Designing a minibinder against a bacterial four helix bundle protein

Target sequence: MQKFDLEDRTTEFAKRVIRLCKAVPKNSMNNRLIGQVVGSAGSVGANYREANDSLGKKDFVHRLKISRKESKEAIHWLELIAEANPELKTRMNDLFNEAKELRNILSAIIKKVEK

Starting binder sequence: DLKKNLKKGINFYVDIIKSDKYTLEEKRKAYIRLIKAIWTLEALAEEKDMEFIKKVKKQLPSLKKEVQ

Modelled complex:
């Protein structure tokens, strides 16, 4: 299966989030944060894939905006995980950077296509 | 990197559309993906990418005829 855009990259992002969550200590606070970030991270790629299969520009932009929203939410939950688990903070740096880069790429595509 | 992969994908979709090996439905799916790949590359393009984009966009009218 040929993957030449963000489809594999957004999937890999979600896999990395899952691996992080496996390392997070299990308690009631962290369990809530884990649920939120796994959901958001998975939704980035799911909505991106829906955008790629859209038949029109309007639907493409709509799905990309949802994917971008989910990337922003994932950043938020990662910040909260880092606050609750400071020992994981350095380990999370590359994951933070990837989430922000995905947000920025999605923003650039939306801006270009809406013109 | 993403731009390199996008260019590979664009070439791949163009080759599908031009080939006698694929059904009209497969060519139509490749065309949809081609358009999204071009839009994505344009959003990320630097000056060094513009020659590639120009050449591929020049082909779009003939590629569109192949999928109609």
């Amino acid at each position: 299966m040929q993957k030449f855009d963000l489809e594999d990259r957004t999937t890999e992002f979600a896999k990395r989030v899952i691996r992080l969550c496996k390392a997070v200590p299990k308690n009631s606070m962290n369990n809530r944060l884990i649920g939120q970030v796994v959901g958001s991270a998975g939704s980035v790629g799911a909505n991106y894939r829906e955008a790629n299969d859209s038949l029109g520009k309007k639907d493409f932009v709509h799905r990309l905006k949802i994917s971008r929203k989910e990337s922003k939410e994932a950043i938020h939950w990662l910040e909260l995980i880092a606050e609750a688990n400071p020992e994981l903070k350095t380990r999370m740096n590359d994951l933070f950077n990837e989430a922000k880069e995905l947000r920025n790429i999605l923003s650039a595509i939306i801006k270009k296509v809406e013109k | 990197d993403l731009k390199k992969n996008l260019k590979k994908g664009i070439n791949f979709y163009v080759d599908i559309i031009k080939s006698d090996k694929y059904t009209l439905e497969e060519k139509r799916k490749a065309y949809i993906r081609l358009i999204k790949a071009i839009w994505t590359l344009e959003a990320l393009a630097e000056e060094k990418d513009m020659e590639f984009i120009k050449k591929v966009k020049k082909q779009l009218p003939s590629l569109k005829k192949e999928v109609q």

Every structure and every effect on binding described here comes from computation rather than measurement.

Trial 1. The mutation K36H, in the binder's second helix, replaced a lysine that lay against target F60 and hydrogen bonded to the backbone of target S54. It appeared to improve predicted binding, and the variant became the working design. The histidine gave up that hydrogen bond but touched target N52 as well as F60, so its compact ring may have fitted neatly between them.

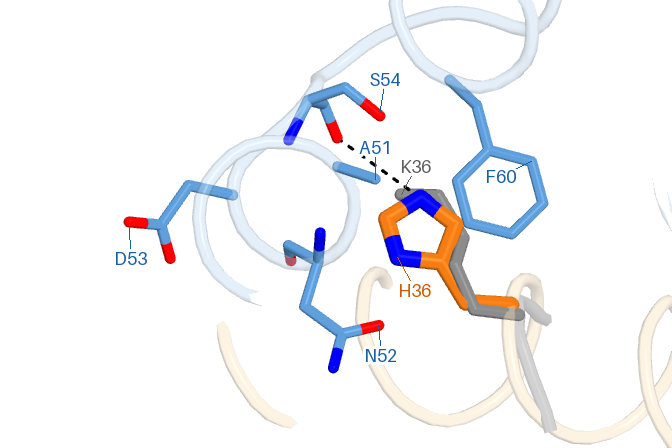
K36H beside target A51, N52, D53, S54 and F60, with the old side chain gray, the new one orange and target residues blue. These views use one predicted model apiece and draw its polar contacts as dashes; the text goes by what most predictions agree on, which may be fewer bonds.

Trial 2. G9L and F12M changed first-helix positions near target F4, while E42H and L44I changed residues resting on target K112 and I105. Carrying these, the binder was predicted to bind far worse than the working design. It had no reliable placement on the target, so the cause was unclear, though leucine may have crowded the space left by glycine.

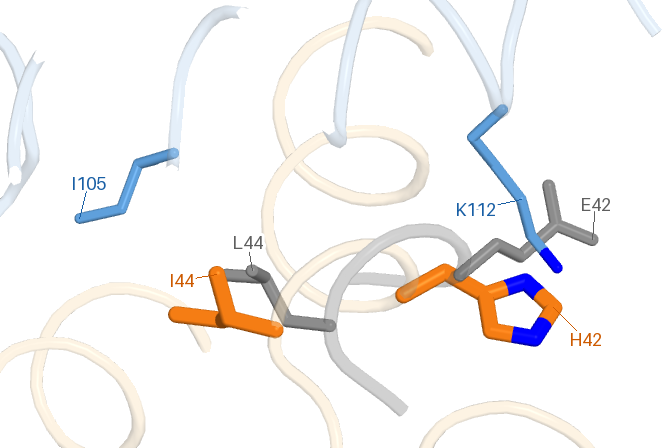
E42H and L44I with target I105 and K112.

Trial 3. K8Q, F12N and Y13H altered the binder's surface around target F4, and E42V replaced the glutamate beside target K112. Under these mutations, the modelled interface became much weaker. No dependable complex emerged. Smaller, more polar residues at 12 and 13 would plausibly cover a phenylalanine poorly.

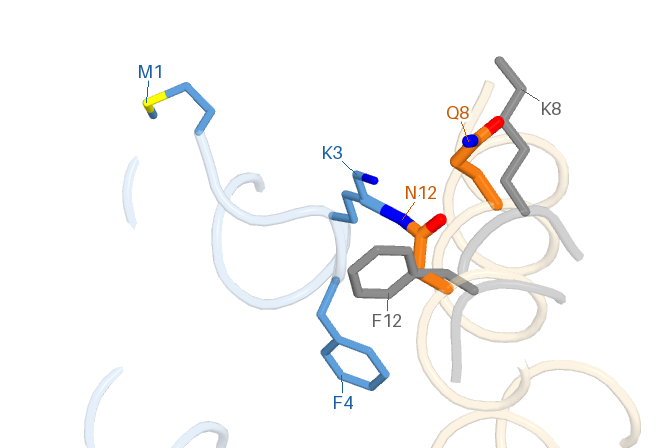
F12N and K8Q with target M1, K3 and F4.

Trial 4. N5R replaced an asparagine touching target F4, while A37L and E46D changed a helix residue and a loop residue without steady target contacts. The set appeared to improve predicted binding and was carried forward. Binder R5 stayed on F4, L37 reached target F4 and D5, and binder Y13 also settled against F4, while D46 remained uninvolved. Fuller burial of the aromatic ring was a likely reason, though no mutation was tested alone.

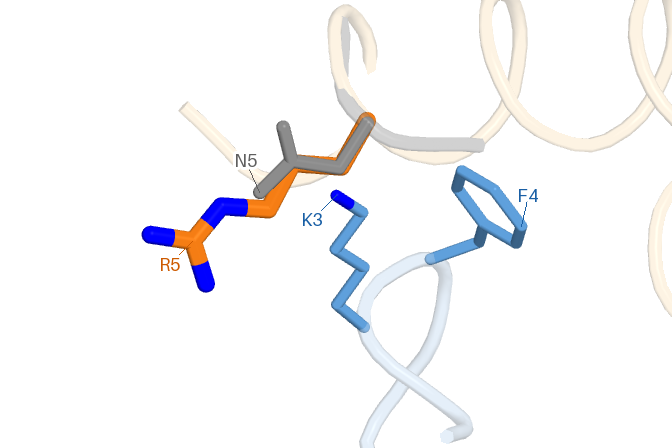
N5R with target K3 and F4.

Trial 5. L2V, T40Y and E42R replaced residues that touched target D5 and L6, I109, and K112, respectively. With them, the binder was expected to bind far worse than the working design. Its position became uncertain. Tyrosine may have been too large against I109, and arginine may have repelled K112.

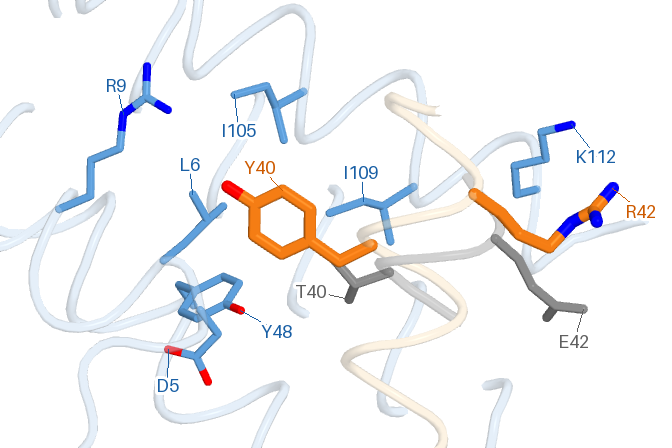
T40Y and E42R with target D5, L6, R9, Y48, I105, I109 and K112.

Trial 6. L2F, G9Y and Y13D came with A43V. Binder L2 had touched target D5 and L6, G9 had grazed F4, Y13 had met F4 and hydrogen bonded to Q2, and A43 had nestled among A108, I109 and K112. The computed interface became much weaker. Without a trustworthy structure, added bulk at the small positions 9 and 43 was only one possible explanation.

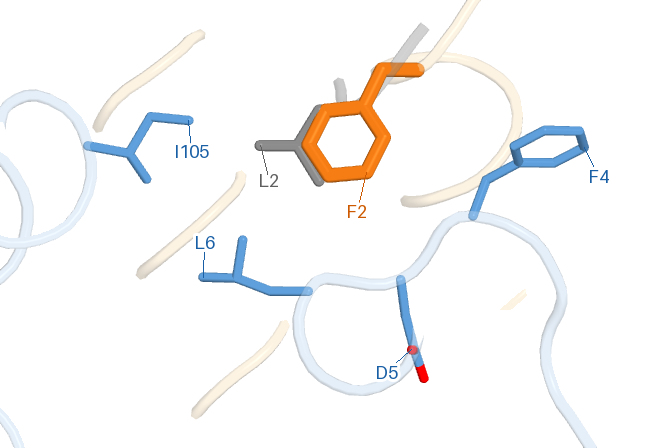
L2F with target F4, D5, L6 and I105.

Trial 7. L37Y changed the leucine on target F4 and D5, while E42K and A43W changed the neighbours facing target K112. Together they appeared to impair predicted binding severely. The binder found no convincing position. Tryptophan probably needed more room than the alanine site offered, and lysine would have put like charges together.

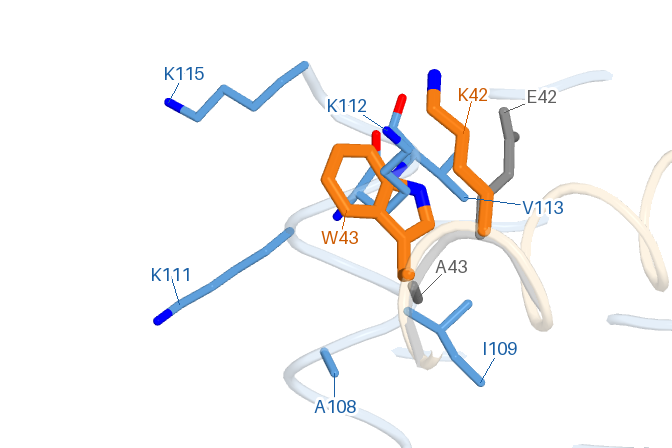
A43W and E42K, laid onto the earlier design's pose, with target A108, I109, K111, K112, V113 and K115.

Trial 8. R33N, H36I, W39F and T40V ran along the second helix. R33 had formed salt bridges with target E7 and D53, H36 had touched N52 and F60, W39 had lain across K57, F60 and V113, and T40 had met I109. This binder was predicted to bind far worse than the working design. No credible arrangement remained, perhaps because both the charge pairing and the broad tryptophan surface were gone.

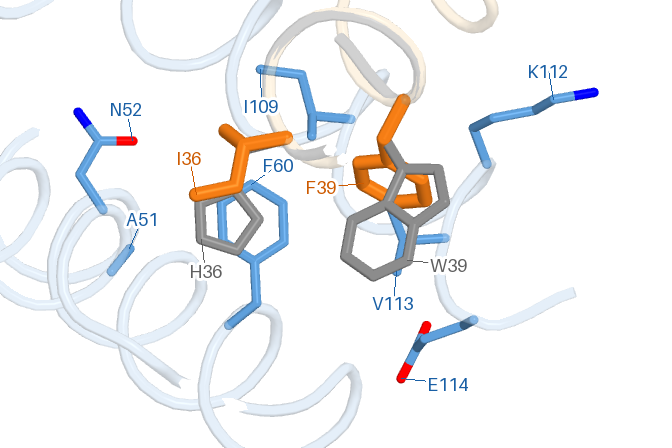
W39F and H36I, laid onto the earlier design's pose, with target A51, N52, F60, I109, K112, V113 and E114.

Trial 9. R33H, W39L and E42Q replaced the arginine paired with target E7 and D53, the tryptophan on K57, F60 and V113, and the glutamate at K112. Under them, the modelled interface became much weaker. Binder H33 lost the salt bridges and touched target M1, L39 kept only V113, and Q42 stayed on K112. The shorter side chains at 33 and 39 seemed unable to reach their old partners.

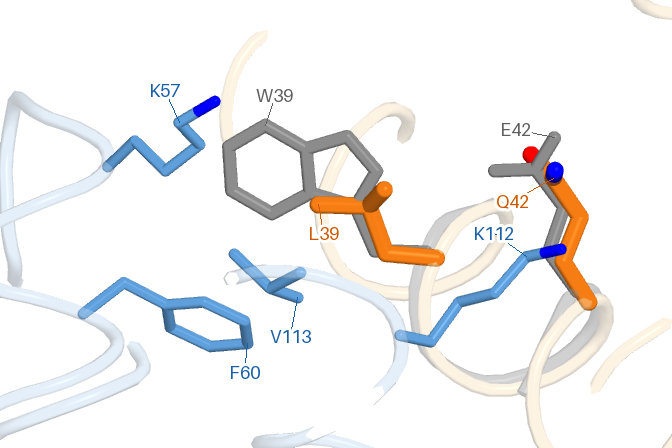
W39L and E42Q with target K57, F60, K112 and V113.

Trial 10. L6R replaced a leucine that touched target D5 and shared a backbone hydrogen bond with F4, while E42R and L44Q changed the contacts with target K112 and I105. They appeared to impair predicted binding greatly. The complex could not be modelled with confidence. Swapping leucines for polar residues may have removed useful hydrophobic packing.

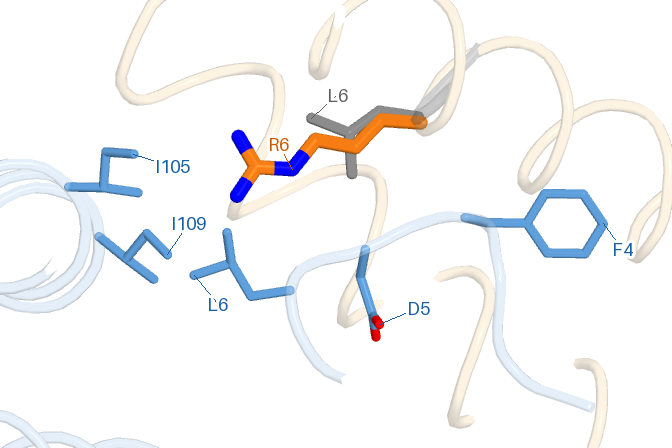
L6R, laid onto the earlier design's pose, with target F4, D5, L6, I105 and I109.

Trial 11. I32S replaced an isoleucine that brushed target N52, S54 and L55, H36Y the histidine on N52 and F60, and E42W the glutamate on K112. Carrying these, the binder was expected to bind worse than the working design. Binder S32 had no steady contact and W42 stayed on K112, while Y36 kept its packing and added hydrogen bonds to target S54 and G56. The contacts did not readily explain the decline.

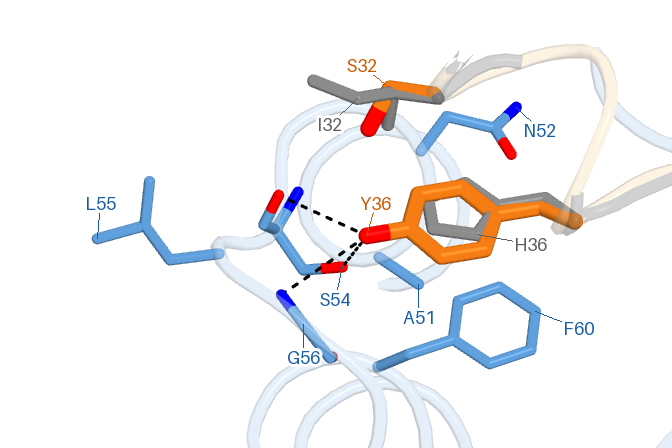
H36Y and I32S with target A51, N52, S54, L55, G56 and F60.

Trial 12. L2N, R5L and R33Q changed residues on target D5 and L6, on F4, and on the acidic pair E7 and D53. The computed interface became much weaker. Binder N2 only skimmed target R9 and I105, L5 stayed on F4, and Q33 traded its salt bridges for a hydrogen bond to the N52 backbone. Binder L6 lost its backbone bond, and a new salt bridge from E42 to target K112 evidently did not make up for these losses.

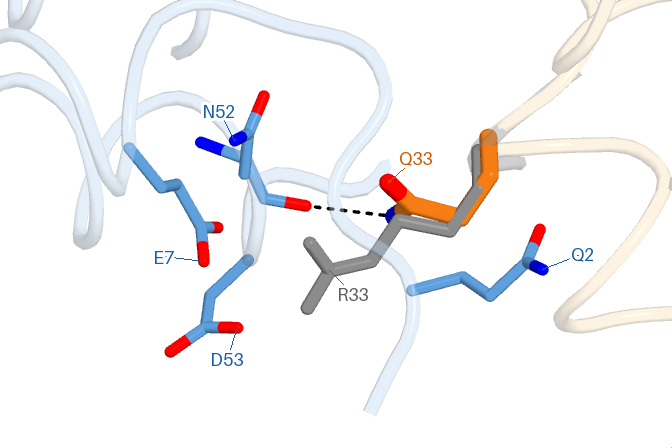
R33Q with target Q2, E7, N52 and D53.

Trial 13. R5D, K8E and L37A changed residues packed around target F4, and H36K restored lysine beside N52 and F60. The combination appeared to impair predicted binding sharply. Binder K36 regained its bond to the S54 backbone, but binder D5 and E8 only grazed F4, A37 and Y13 lost hold of it, and packing on target K112 and A108 thinned. Uncovering F4 probably mattered, as might adding acids near target D5.

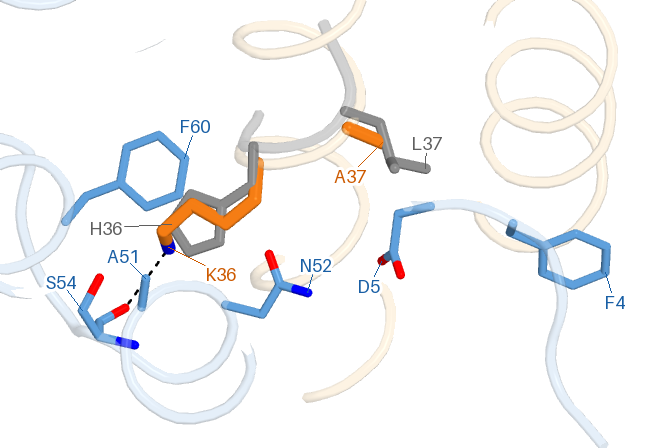
H36K and L37A with target F4, D5, A51, N52, S54 and F60.

Trial 14. I32R alone replaced the isoleucine lightly touching target N52, S54 and L55. With it, the binder was predicted to bind about as well as the working design, which stayed unchanged. The arginine rested on L55 and binder F12 reached target Q2, but these peripheral contacts seemed to add little.

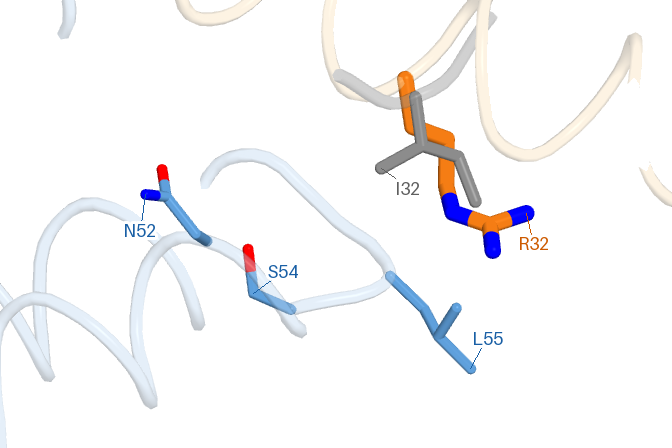
I32R with target N52, S54 and L55.

Trial 15. L2F, I32R, H36K and M50Q came together. Binder L2 had touched target D5 and L6, I32 had skirted L55, H36 had met N52 and F60, and M50, in the third helix, had made no steady contact. The modelled interface became stronger, and this became the working design. F2 kept the leucine's partners, R32 lay on L55, Q50 stayed uninvolved, and K36 added hydrogen bonds to the N52 and S54 backbones, although binder L6 lost its backbone bond and Y13 its packing on F4. Since I32R alone had been neutral and histidine had earlier beaten lysine at 36, the gain may have come from the larger F2 or from the combination.

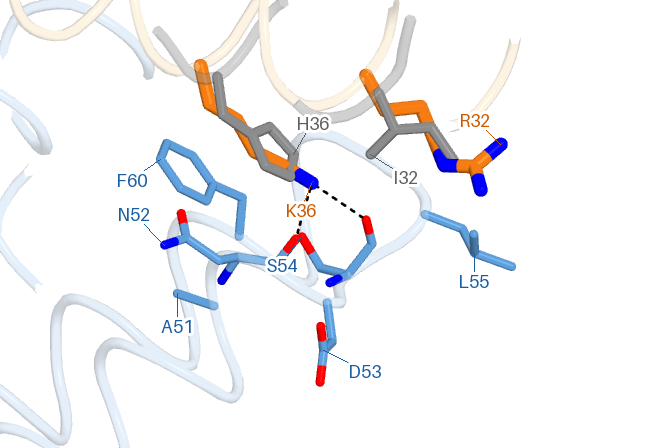
H36K and I32R with target A51, N52, D53, S54, L55 and F60.

Trial 16. F2L, L6M and R32A replaced the phenylalanine on target D5 and L6, a leucine now just brushing F4 and D5, and the arginine on L55. They appeared to impair predicted binding greatly. Binder L2 kept the same partners, M6 recovered the backbone bond to F4, and Y13 returned to F4, but K8 left it and A32 lost L55. Less bulk at 2 and 32 may have hurt, though the contacts hardly explained so large a drop.

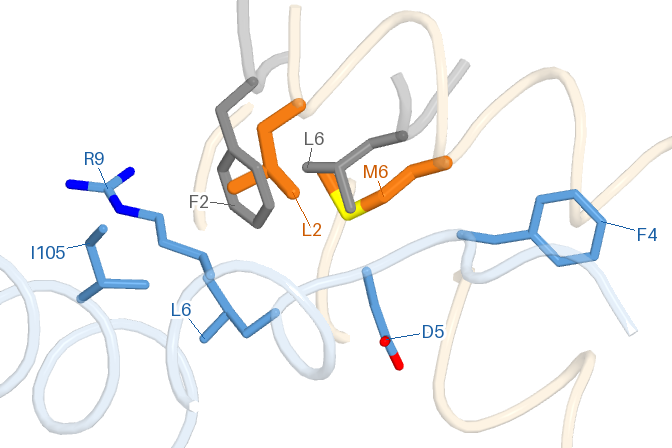
F2L and L6M with target F4, D5, L6, R9 and I105.

Trial 17. L6I changed the leucine near target F4 and D5, while Y13T and K36T replaced hydrogen bond partners of target Q2 and of the N52 and S54 backbones. Carrying them, the binder was expected to bind far worse than the working design. Its placement was unreliable. All the new residues were beta-branched, which helices tend to disfavor, and the threonines were probably too short to keep those bonds.

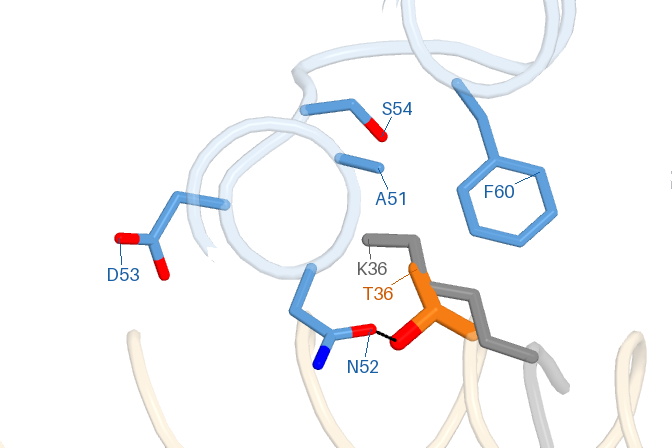
K36T with target A51, N52, D53, S54 and F60.

Trial 18. K8F and L37F replaced residues on target F4, and A43M replaced the alanine among A108, I109 and K112. Under these mutations, the predicted interface became much weaker. No well-defined complex formed, and crowding at either patch was a plausible cause.

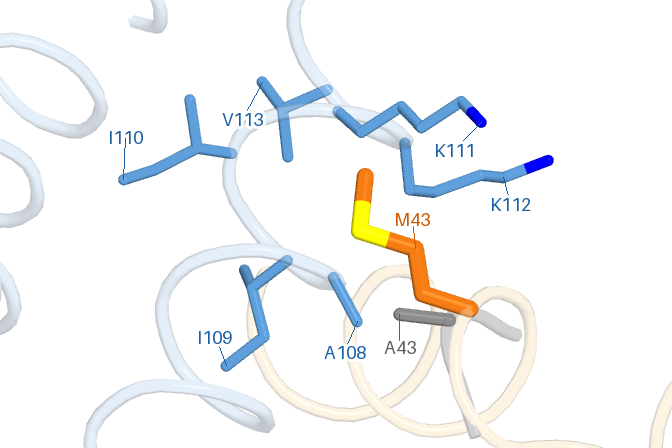
A43M, laid onto the earlier design's pose, with target A108, I109, I110, K111, K112 and V113.

The best design came from trial 15 and differed from the start by L2F, N5R, I32R, A37L, E46D and M50Q, with position 36 back to lysine. It had a confidently modelled interface and was predicted to bind far better than the starting binder.

Final binder sequence: DFKKRLKKGINFYVDIIKSDKYTLEEKRKAYRRLIKLIWTLEALADEKDQEFIKKVKKQLPSLKKEVQ

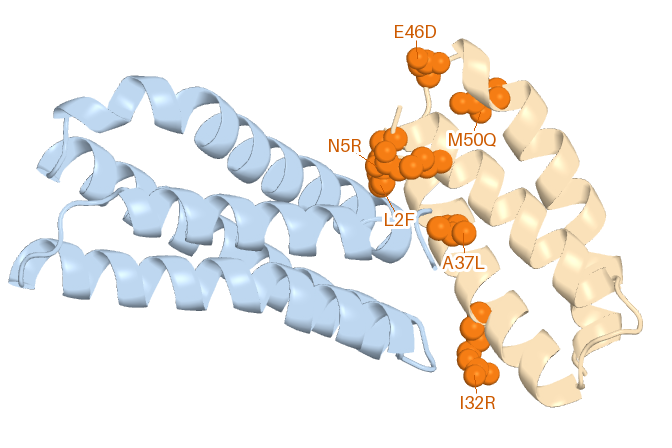
The final complex, with the target pale blue, the binder pale orange and side chains that differ from the start as orange spheres.

Because most mutations came in groups, the lessons for single positions were inferences. The predictions favored enclosing target F4 with the long side chains of binder R5 and K8 and the hydrophobic F12 and L37, with F2 on target D5 and L6 and Y13 bonded to Q2. They favored arginine at 33 for target E7 and D53, lysine or histidine at 36 for N52 and F60, and tryptophan at 39 across K57, F60 and V113. Along the target's last helix, they favored a modest T40 on I109, an acidic E42 by K112, a small A43 near A108 and a hydrophobic L44 on I105. They disfavored variants that shortened 33 or 39, enlarged 9 or 43, put acids around target F4, or placed a positive charge at 42.